Mutational analysis of an antibody Fv designed against a Streptomyces cytoplasmic protein

An exposed helical surface poses a difficult chemical problem: its charged and polar side chains are well solvated, and a binder must compensate for the water it displaces. The target here, a cytoplasmic protein from an unclassified Streptomyces (possibly one domain of it), presented such a surface. All structures and binding outcomes below were predicted computationally rather than measured.

Target sequence: MNSPLPGESGCELMERLAEDLRKSIKKTEKQAADLAHRIAVLEAQSPPDEQQIKALKQTLAVVEAKLEEERRALADLETVISENC

Starting Fv: VH: QVQLVQSGAEVKKPGASVKVSCKASGYTITDHYMHWVRQAPGQGLEWIGEFLANLNIINYNEKFKSKATMTVDTSTNTAYMELSSLRSEDTAVYYCASDDEDSKGIYFAYWGQGTLVTVSS VL: DIQMTQSPSSLSASVGDRVTITCSASSSVKNTYWYQQKPGKAPKLLIYDTDSLQSGVPSRFSGSGSGTDYTFTISSLQPEDIATYYCQQINKLPWTFGQGTKVEIK

Predicted complex (target, then binder):
């Protein structure tokens, strides 16, 4: 959604993109929390399923990297908005 | 408003299969856990399994691992559970249940109305 | 599997009575969750994380406990509270429910 809507200013576009990022960040945070909870549950089992735990931890690392990327993108966008709008 | 609407009652003979559907509205099914729960007549609740499609998390209760298969269809926002090799003890109401943002996959915030599957010879 | 054992299996009480249901886990759990099921209906979540009230649930419902021993309370029983109540754990796979407690009005 990087294209302006009809009648949308550059500042209005950037504000909409920032709001879209905030929504995506909330979704990514839920994904991380979901994975963290299931990993903790699996680690508490006797014996733990080490293969599934490893796979979920790899997925969590990818989700956490995505979250950091999204947070950085939002921070950069908010700076641009603050300086130009 | 999240709603889970399940397919209608089924009557099956032993050895057959059945596929129960759970259509979600008000959210995107692939972003949330979908749980399946059964309740035999006059009995309590028994967890069958969970599926979270976007994160490829699939866990079955071991009791049902060879009986039940969970899938989702993202284009119709619908979850499915197929029960194979039906026996009379598989007669039950089958529920789908889902988390929400606040539950974080922990508790079953929304429930379908249930689907009665009757297996009789 | 963690067994969740509810007590009593059934009870009968008068409108306005305080009703208490216990849920005992076969090993320690972090939280319990409580559901109400009316005849012919799906279960409805009432209490999450042991003592938190789900949105839209009347304040007469409450929960407490820790470790293996948990309690669900209806402070003043109402006619619409006739139902079966289930506790649940999600601490260790498979997720398990209590066997249920049927609540009736005298």
């Amino acid at each position: 959604m990087n294209s302006p809507l009809p009648g949308e200013s550059g500042c209005e576009l950037m504000e909409r993109l920032a709001e879209d990022l905030r929504k995506s960040i909330k979704k990514t945070e839920k994904q991380a929390a979901d994975l963290a909870h299931r990993i903790a549950v699996l680690e508490a089992q006797s014996p733990p399923d080490e293969q599934q735990i490893k796979a979920l931890k790899q997925t969590l690392a990818v989700v956490e990297a995505k979250l950091e990327e999204e947070r950085r993108a939002l921070a950069d966008l908010e700076t641009v908005i603050s300086e130009n709008c | 408003q999240v709603q889970l609407v399940q397919s209608g009652a089924e009557v099956k003979k032993p050895g057959a299969s059945v596929k129960v559907s759970c259509k979600a509205s008000g959210y995107t099914i692939t972003d949330h856990y979908m749980h399946w729960v059964r309740q035999a007549p006059g009995q309590g609740l028994e967890w069958i399994g969970e599926f979270l499609a976007n994160l490829n998390i699939i866990n079955y209760n071991e009791k049902f691992k060879s009986k039940a298969t969970m899938t989702v269809d993202t284009s119709t926002n619908t979850a499915y559970m197929e029960l194979s090799s039906l026996r009379s003890e598989d007669t039950a109401v089958y529920y789908c249940a889902s988390d929400d943002e606040d539950s974080k996959g922990i508790y079953f915030a929304y429930w379908g109305q249930g689907t009665l599957v009757t297996v009789s010879s | 599997d963690i067994q969740m054992t509810q007590s009593p299996s059934s009870l009968s009480a008068s409108v306005g009575d305080r009703v208490t249901i216990t849920c005992s886990a076969s090993s320690s759990v972090k939280n319990t969750y409580w559901y109400q099921q009316k005849p012919g209906k799906a279960p409805k979540l009432l209490i999450y994380d042991t003592d938190s009230l789900q949105s839209g649930v009347p304040s007469r419902f409450s929960g407490s406990g820790s470790g293996t021993d948990y309690t669900f309370t209806i402070s003043s029983l109402q006619p619409e509270d006739i139902a079966t109540y289930y506790c649940q754990q999600i601490n260790k796979l498979p997720w398990t429910f209590g066997q249920g407690t049927k609540v009736e009005i005298k």

Binder residues carry the prefix H: (heavy chain) or L: (light chain), target residues carry none, and numbering is sequential along each chain. Each candidate was made from the best design so far, called the template. The first template was the starting Fv, which could not be placed reliably on the target.

The predicted outcome of H:L52I with H:G105K for engagement of the target was a loss. Neither the isomeric side chain in CDR-H2 nor the added charge in CDR-H3 could be tied to a contact, because the complex remained undefined.

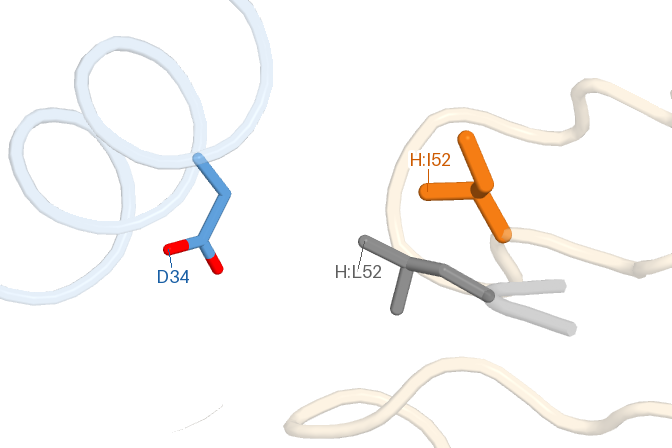
H:L52I is shown with target D34, with the old side chain gray, the new one orange and the target blue. Dashes in these pictures mark polar contacts in a single prediction; the text counts only contacts that most of the models share.

According to the model, H:I57K with H:G105A likely diminished binding. Again no reliable pose emerged. Both candidates so far had replaced H:G105, so CDR-H3 may have needed the flexibility of glycine, although neither isolated that mutation.

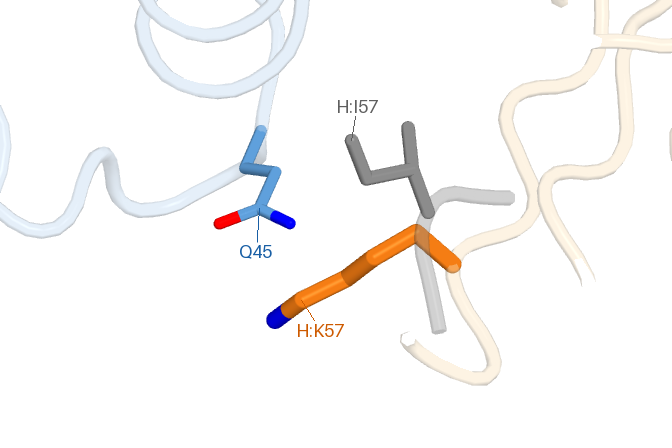
H:I57K is shown with target Q45, the old binder overlaid on the new pose.

H:D31Y with H:D99L appeared detrimental to predicted binding. Exchanging acids in CDR-H1 and CDR-H3 for larger, more hydrophobic residues left the pose uncertain and the loss unexplained.

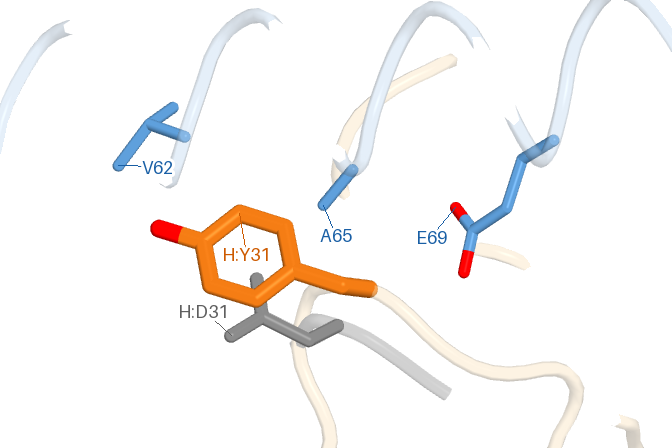
H:D31Y is shown with target V62, A65 and E69, the old binder overlaid on the new pose.

In essence, H:L52F with L:N91S left computed binding about as it was. This candidate could be placed, with H:F52 resting against D34 and L:S91 of CDR-L3 grazing V41, but it did not replace the template.

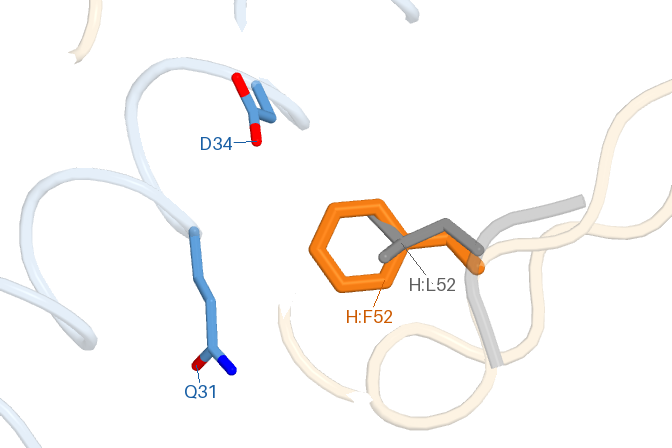
H:L52F is shown with target Q31 and D34.

In the presence of L:I90R and L:N91H, modelled binding appeared diminished. These adjacent mutations added bulk and positive charge to CDR-L3, but gave no dependable contacts to interpret.

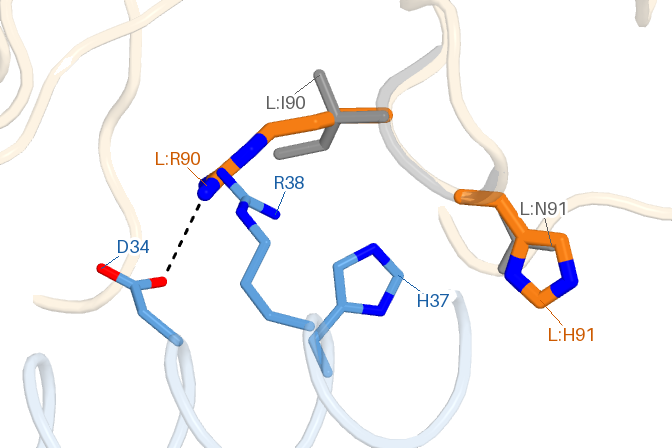
L:I90R and L:N91H are shown with target D34, H37 and R38, the old binder overlaid on the new pose.

The computed outcome of H:E50W with L:N91R was a loss. Removing an acid from CDR-H2 and adding a base to CDR-L3 made the binder more positive, which may have suited the target's basic patches poorly, but no reliable pose supported this inference.

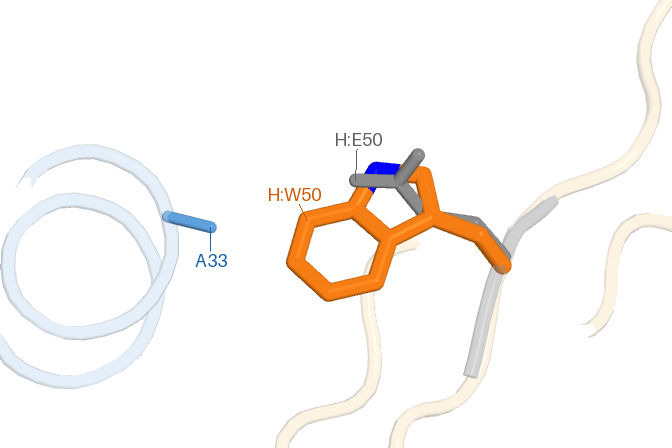
H:E50W is shown with target A33, the old binder overlaid on the new pose.

The model indicated that H:D100S with H:I106V likely weakened binding. Both mutations trimmed CDR-H3 side chains, and the binder's position stayed unresolved.

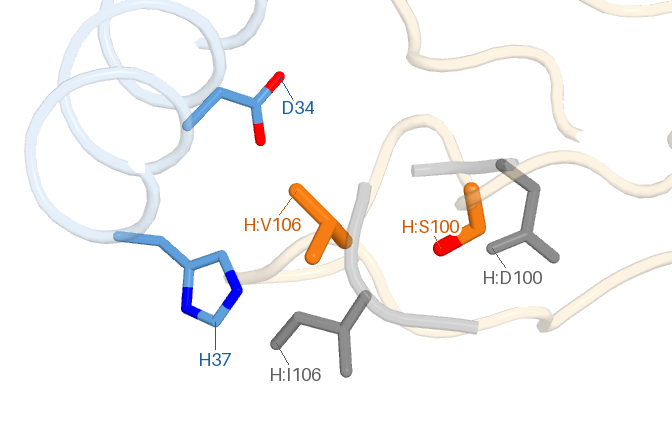
H:I106V and H:D100S are shown with target D34 and H37.

H:D31Y with H:D100W appeared harmful to expected binding. As in the earlier candidate containing H:D31Y, two acids gave way to bulky residues without yielding a defined complex.

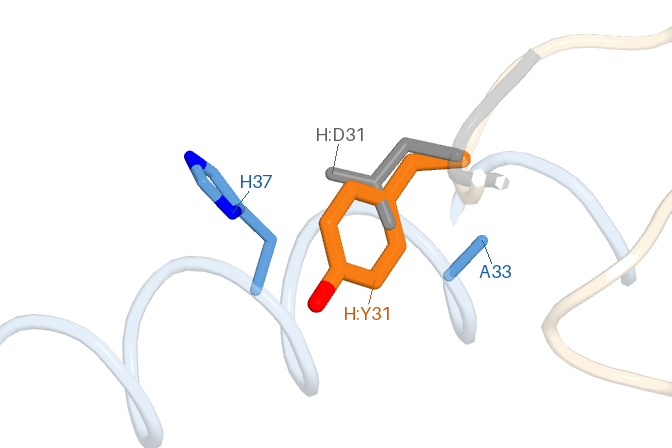
H:D31Y is shown with target A33 and H37, the old binder overlaid on the new pose.

The net effect of H:E50V with H:L55M was to reduce predicted binding. CDR-H2 lost a charge and gained a more flexible hydrophobic side chain, but the pose was too uncertain to show which mattered.

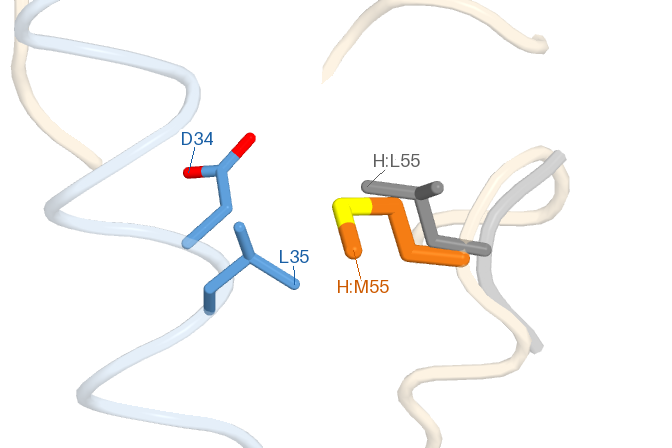
H:L55M is shown with target D34 and L35, the old binder overlaid on the new pose.

In the presence of H:N59E and L:K92Y, predicted binding appeared greatly enhanced. The complex became well defined: H:E59 in CDR-H2 formed a salt bridge with R38, and L:Y92 in CDR-L3 lay against A44. A carboxylate complements arginine, and alanine leaves room for an aromatic ring, so either contact could have helped settle the binder. Both mutations entered the template.

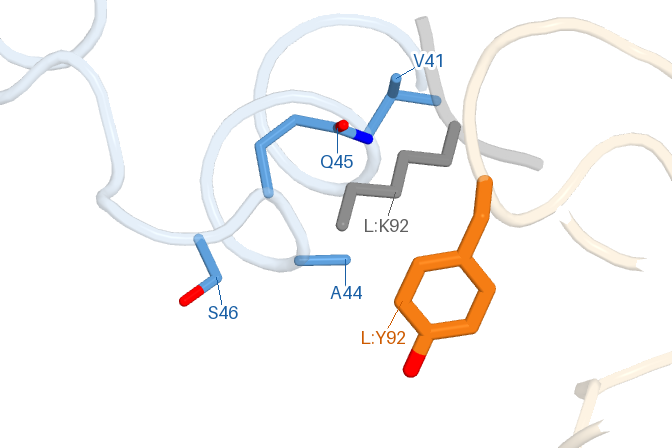
L:K92Y is shown with target V41, A44, Q45 and S46.

The predicted outcome of H:H32N with the reversion L:Y92K was essentially no change. Packing of H:H32 against K30 dwindled to a marginal contact, L:K92 only brushed Q45 where the tyrosine had covered A44, and H:D31 lost its backbone hydrogen bond to K30. Possibly in compensation, H:E50 gained a salt bridge with R38, H:L55 met Q31, and L:I90 formed a backbone hydrogen bond to H37. L:Y92 was thus dispensable for a defined pose in this background. The template was retained.

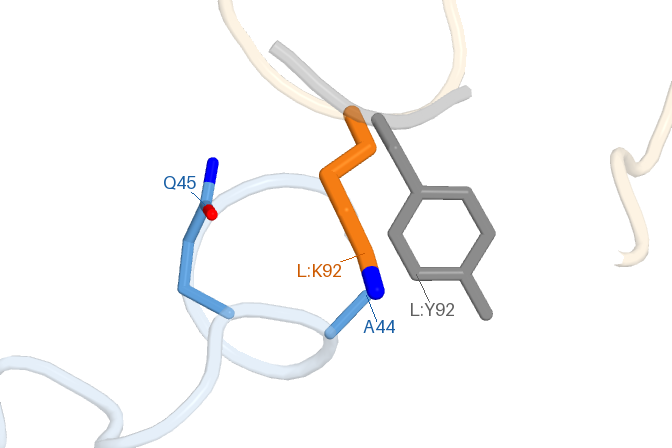
L:Y92K is shown with target A44 and Q45.

According to the model, H:D31G with H:S103R likely diminished binding severely, and the defined pose was lost. In the template, H:D31 had packed against K27, formed a salt bridge with it and made a backbone hydrogen bond to K30, whereas H:S103 had only skimmed E29, K30 and A33. Losing the acid was a plausible cause, but a bulky cation in CDR-H3 near K30 could also have contributed.

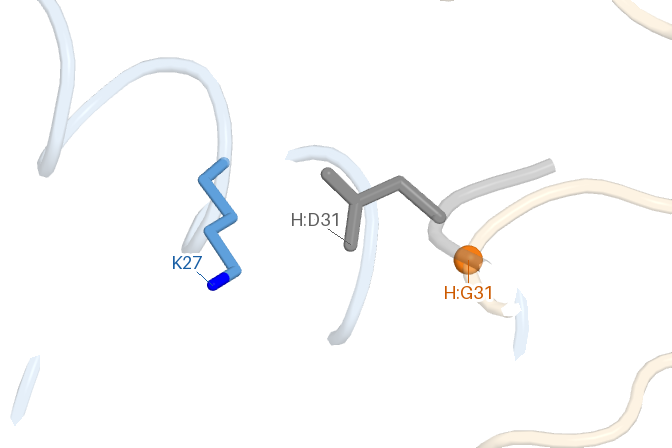
H:D31G is shown with target K27.

H:H32Y with L:N91D appeared beneficial to computed binding. H:Y32 packed against K30 as the histidine had, while L:D91 kept a slight contact with V41 and gave up those with A44 and Q45. Elsewhere, H:E50 formed a salt bridge with R38, H:D99 packed against K30 and H:Y107 hydrogen-bonded to D34, although the backbone bond between H:D31 and K30 disappeared. The gain may therefore have reflected a wider adjustment of the interface. Both mutations were carried forward.

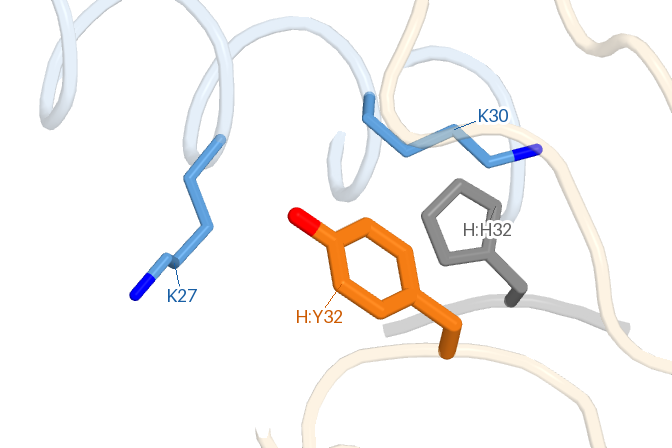
H:H32Y is shown with target K27 and K30.

The net effect of H:N54D with the reversion H:E59N was to boost predicted binding. H:N54 had made no persistent contact, whereas H:D54 formed a salt bridge with K27 and a hydrogen bond to Q31. H:E59, by then merely packed against R38, gave way to an asparagine that hydrogen-bonded to Q52. Its charge may have become redundant once H:E50 paired with R38.

Around these sites, H:D31 lost its K27 salt bridge but gained a backbone hydrogen bond to Q31, H:Y32 reached K27, and H:Y33 replaced H:I57 against R38. The bond from H:Y107 to D34 was lost. This candidate became the template.

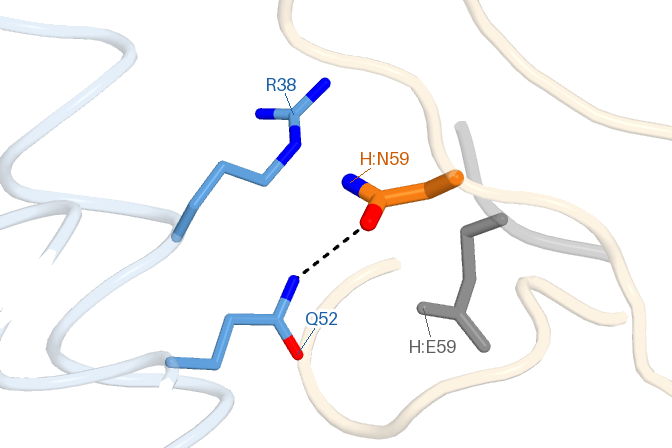
H:E59N is shown with target R38 and Q52.

In the presence of H:H35Y and L:D91I, modelled binding appeared diminished. H:Y35 hydrogen-bonded to R38, which the histidine had scarcely reached, and L:I91 grazed only V41 where the aspartate had also brushed H37. These contacts did not explain the loss, and the template was kept.

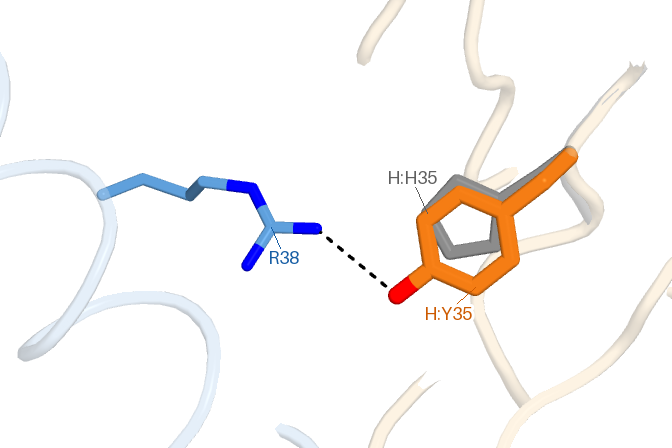
H:H35Y is shown with target R38.

The best design overall carried H:H32Y, H:N54D, L:N91D and L:K92Y, with H:N59 restored. It had a confidently modelled interface and was predicted to bind far better than the starting Fv.

Final Fv: VH: QVQLVQSGAEVKKPGASVKVSCKASGYTITDYYMHWVRQAPGQGLEWIGEFLADLNIINYNEKFKSKATMTVDTSTNTAYMELSSLRSEDTAVYYCASDDEDSKGIYFAYWGQGTLVTVSS VL: DIQMTQSPSSLSASVGDRVTITCSASSSVKNTYWYQQKPGKAPKLLIYDTDSLQSGVPSRFSGSGSGTDYTFTISSLQPEDIATYYCQQIDYLPWTFGQGTKVEIK

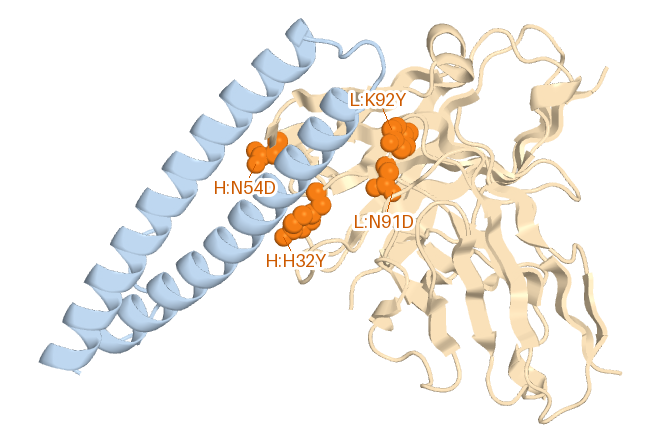
The final complex is shown with the target pale blue, the binder pale orange and side chains that differ from the start as orange spheres.

The predictions favored acids facing the target's basic residues: H:D102 at K26, H:D54 at K27 and H:E50 at R38. They also favored aromatic rings along the helical face, with H:Y32 against K27 and K30, H:Y33 against D34 and R38, H:Y107 against H37, and L:W95 against H37, R38 and V41. Aliphatic side chains covered the nonpolar patches, with H:L55 on L35, T59 and V63, H:I57 on L56, and L:L93 on V41. H:N59 supplied a neutral hydrogen-bonding partner for Q52, while H:D31, H:I106 and L:I90 made backbone hydrogen bonds. Many of these positions were never varied, and H:D99 remained close to the like-charged D34.

Because mutations came in pairs, individual liabilities remained inferences. The predictions disfavored candidates that removed the acid at H:D31, H:E50 or H:D100, replaced H:G105, or introduced arginine into CDR-H3 or CDR-L3. On balance, they favored keeping well-placed carboxylates and flanking them with aromatic packing.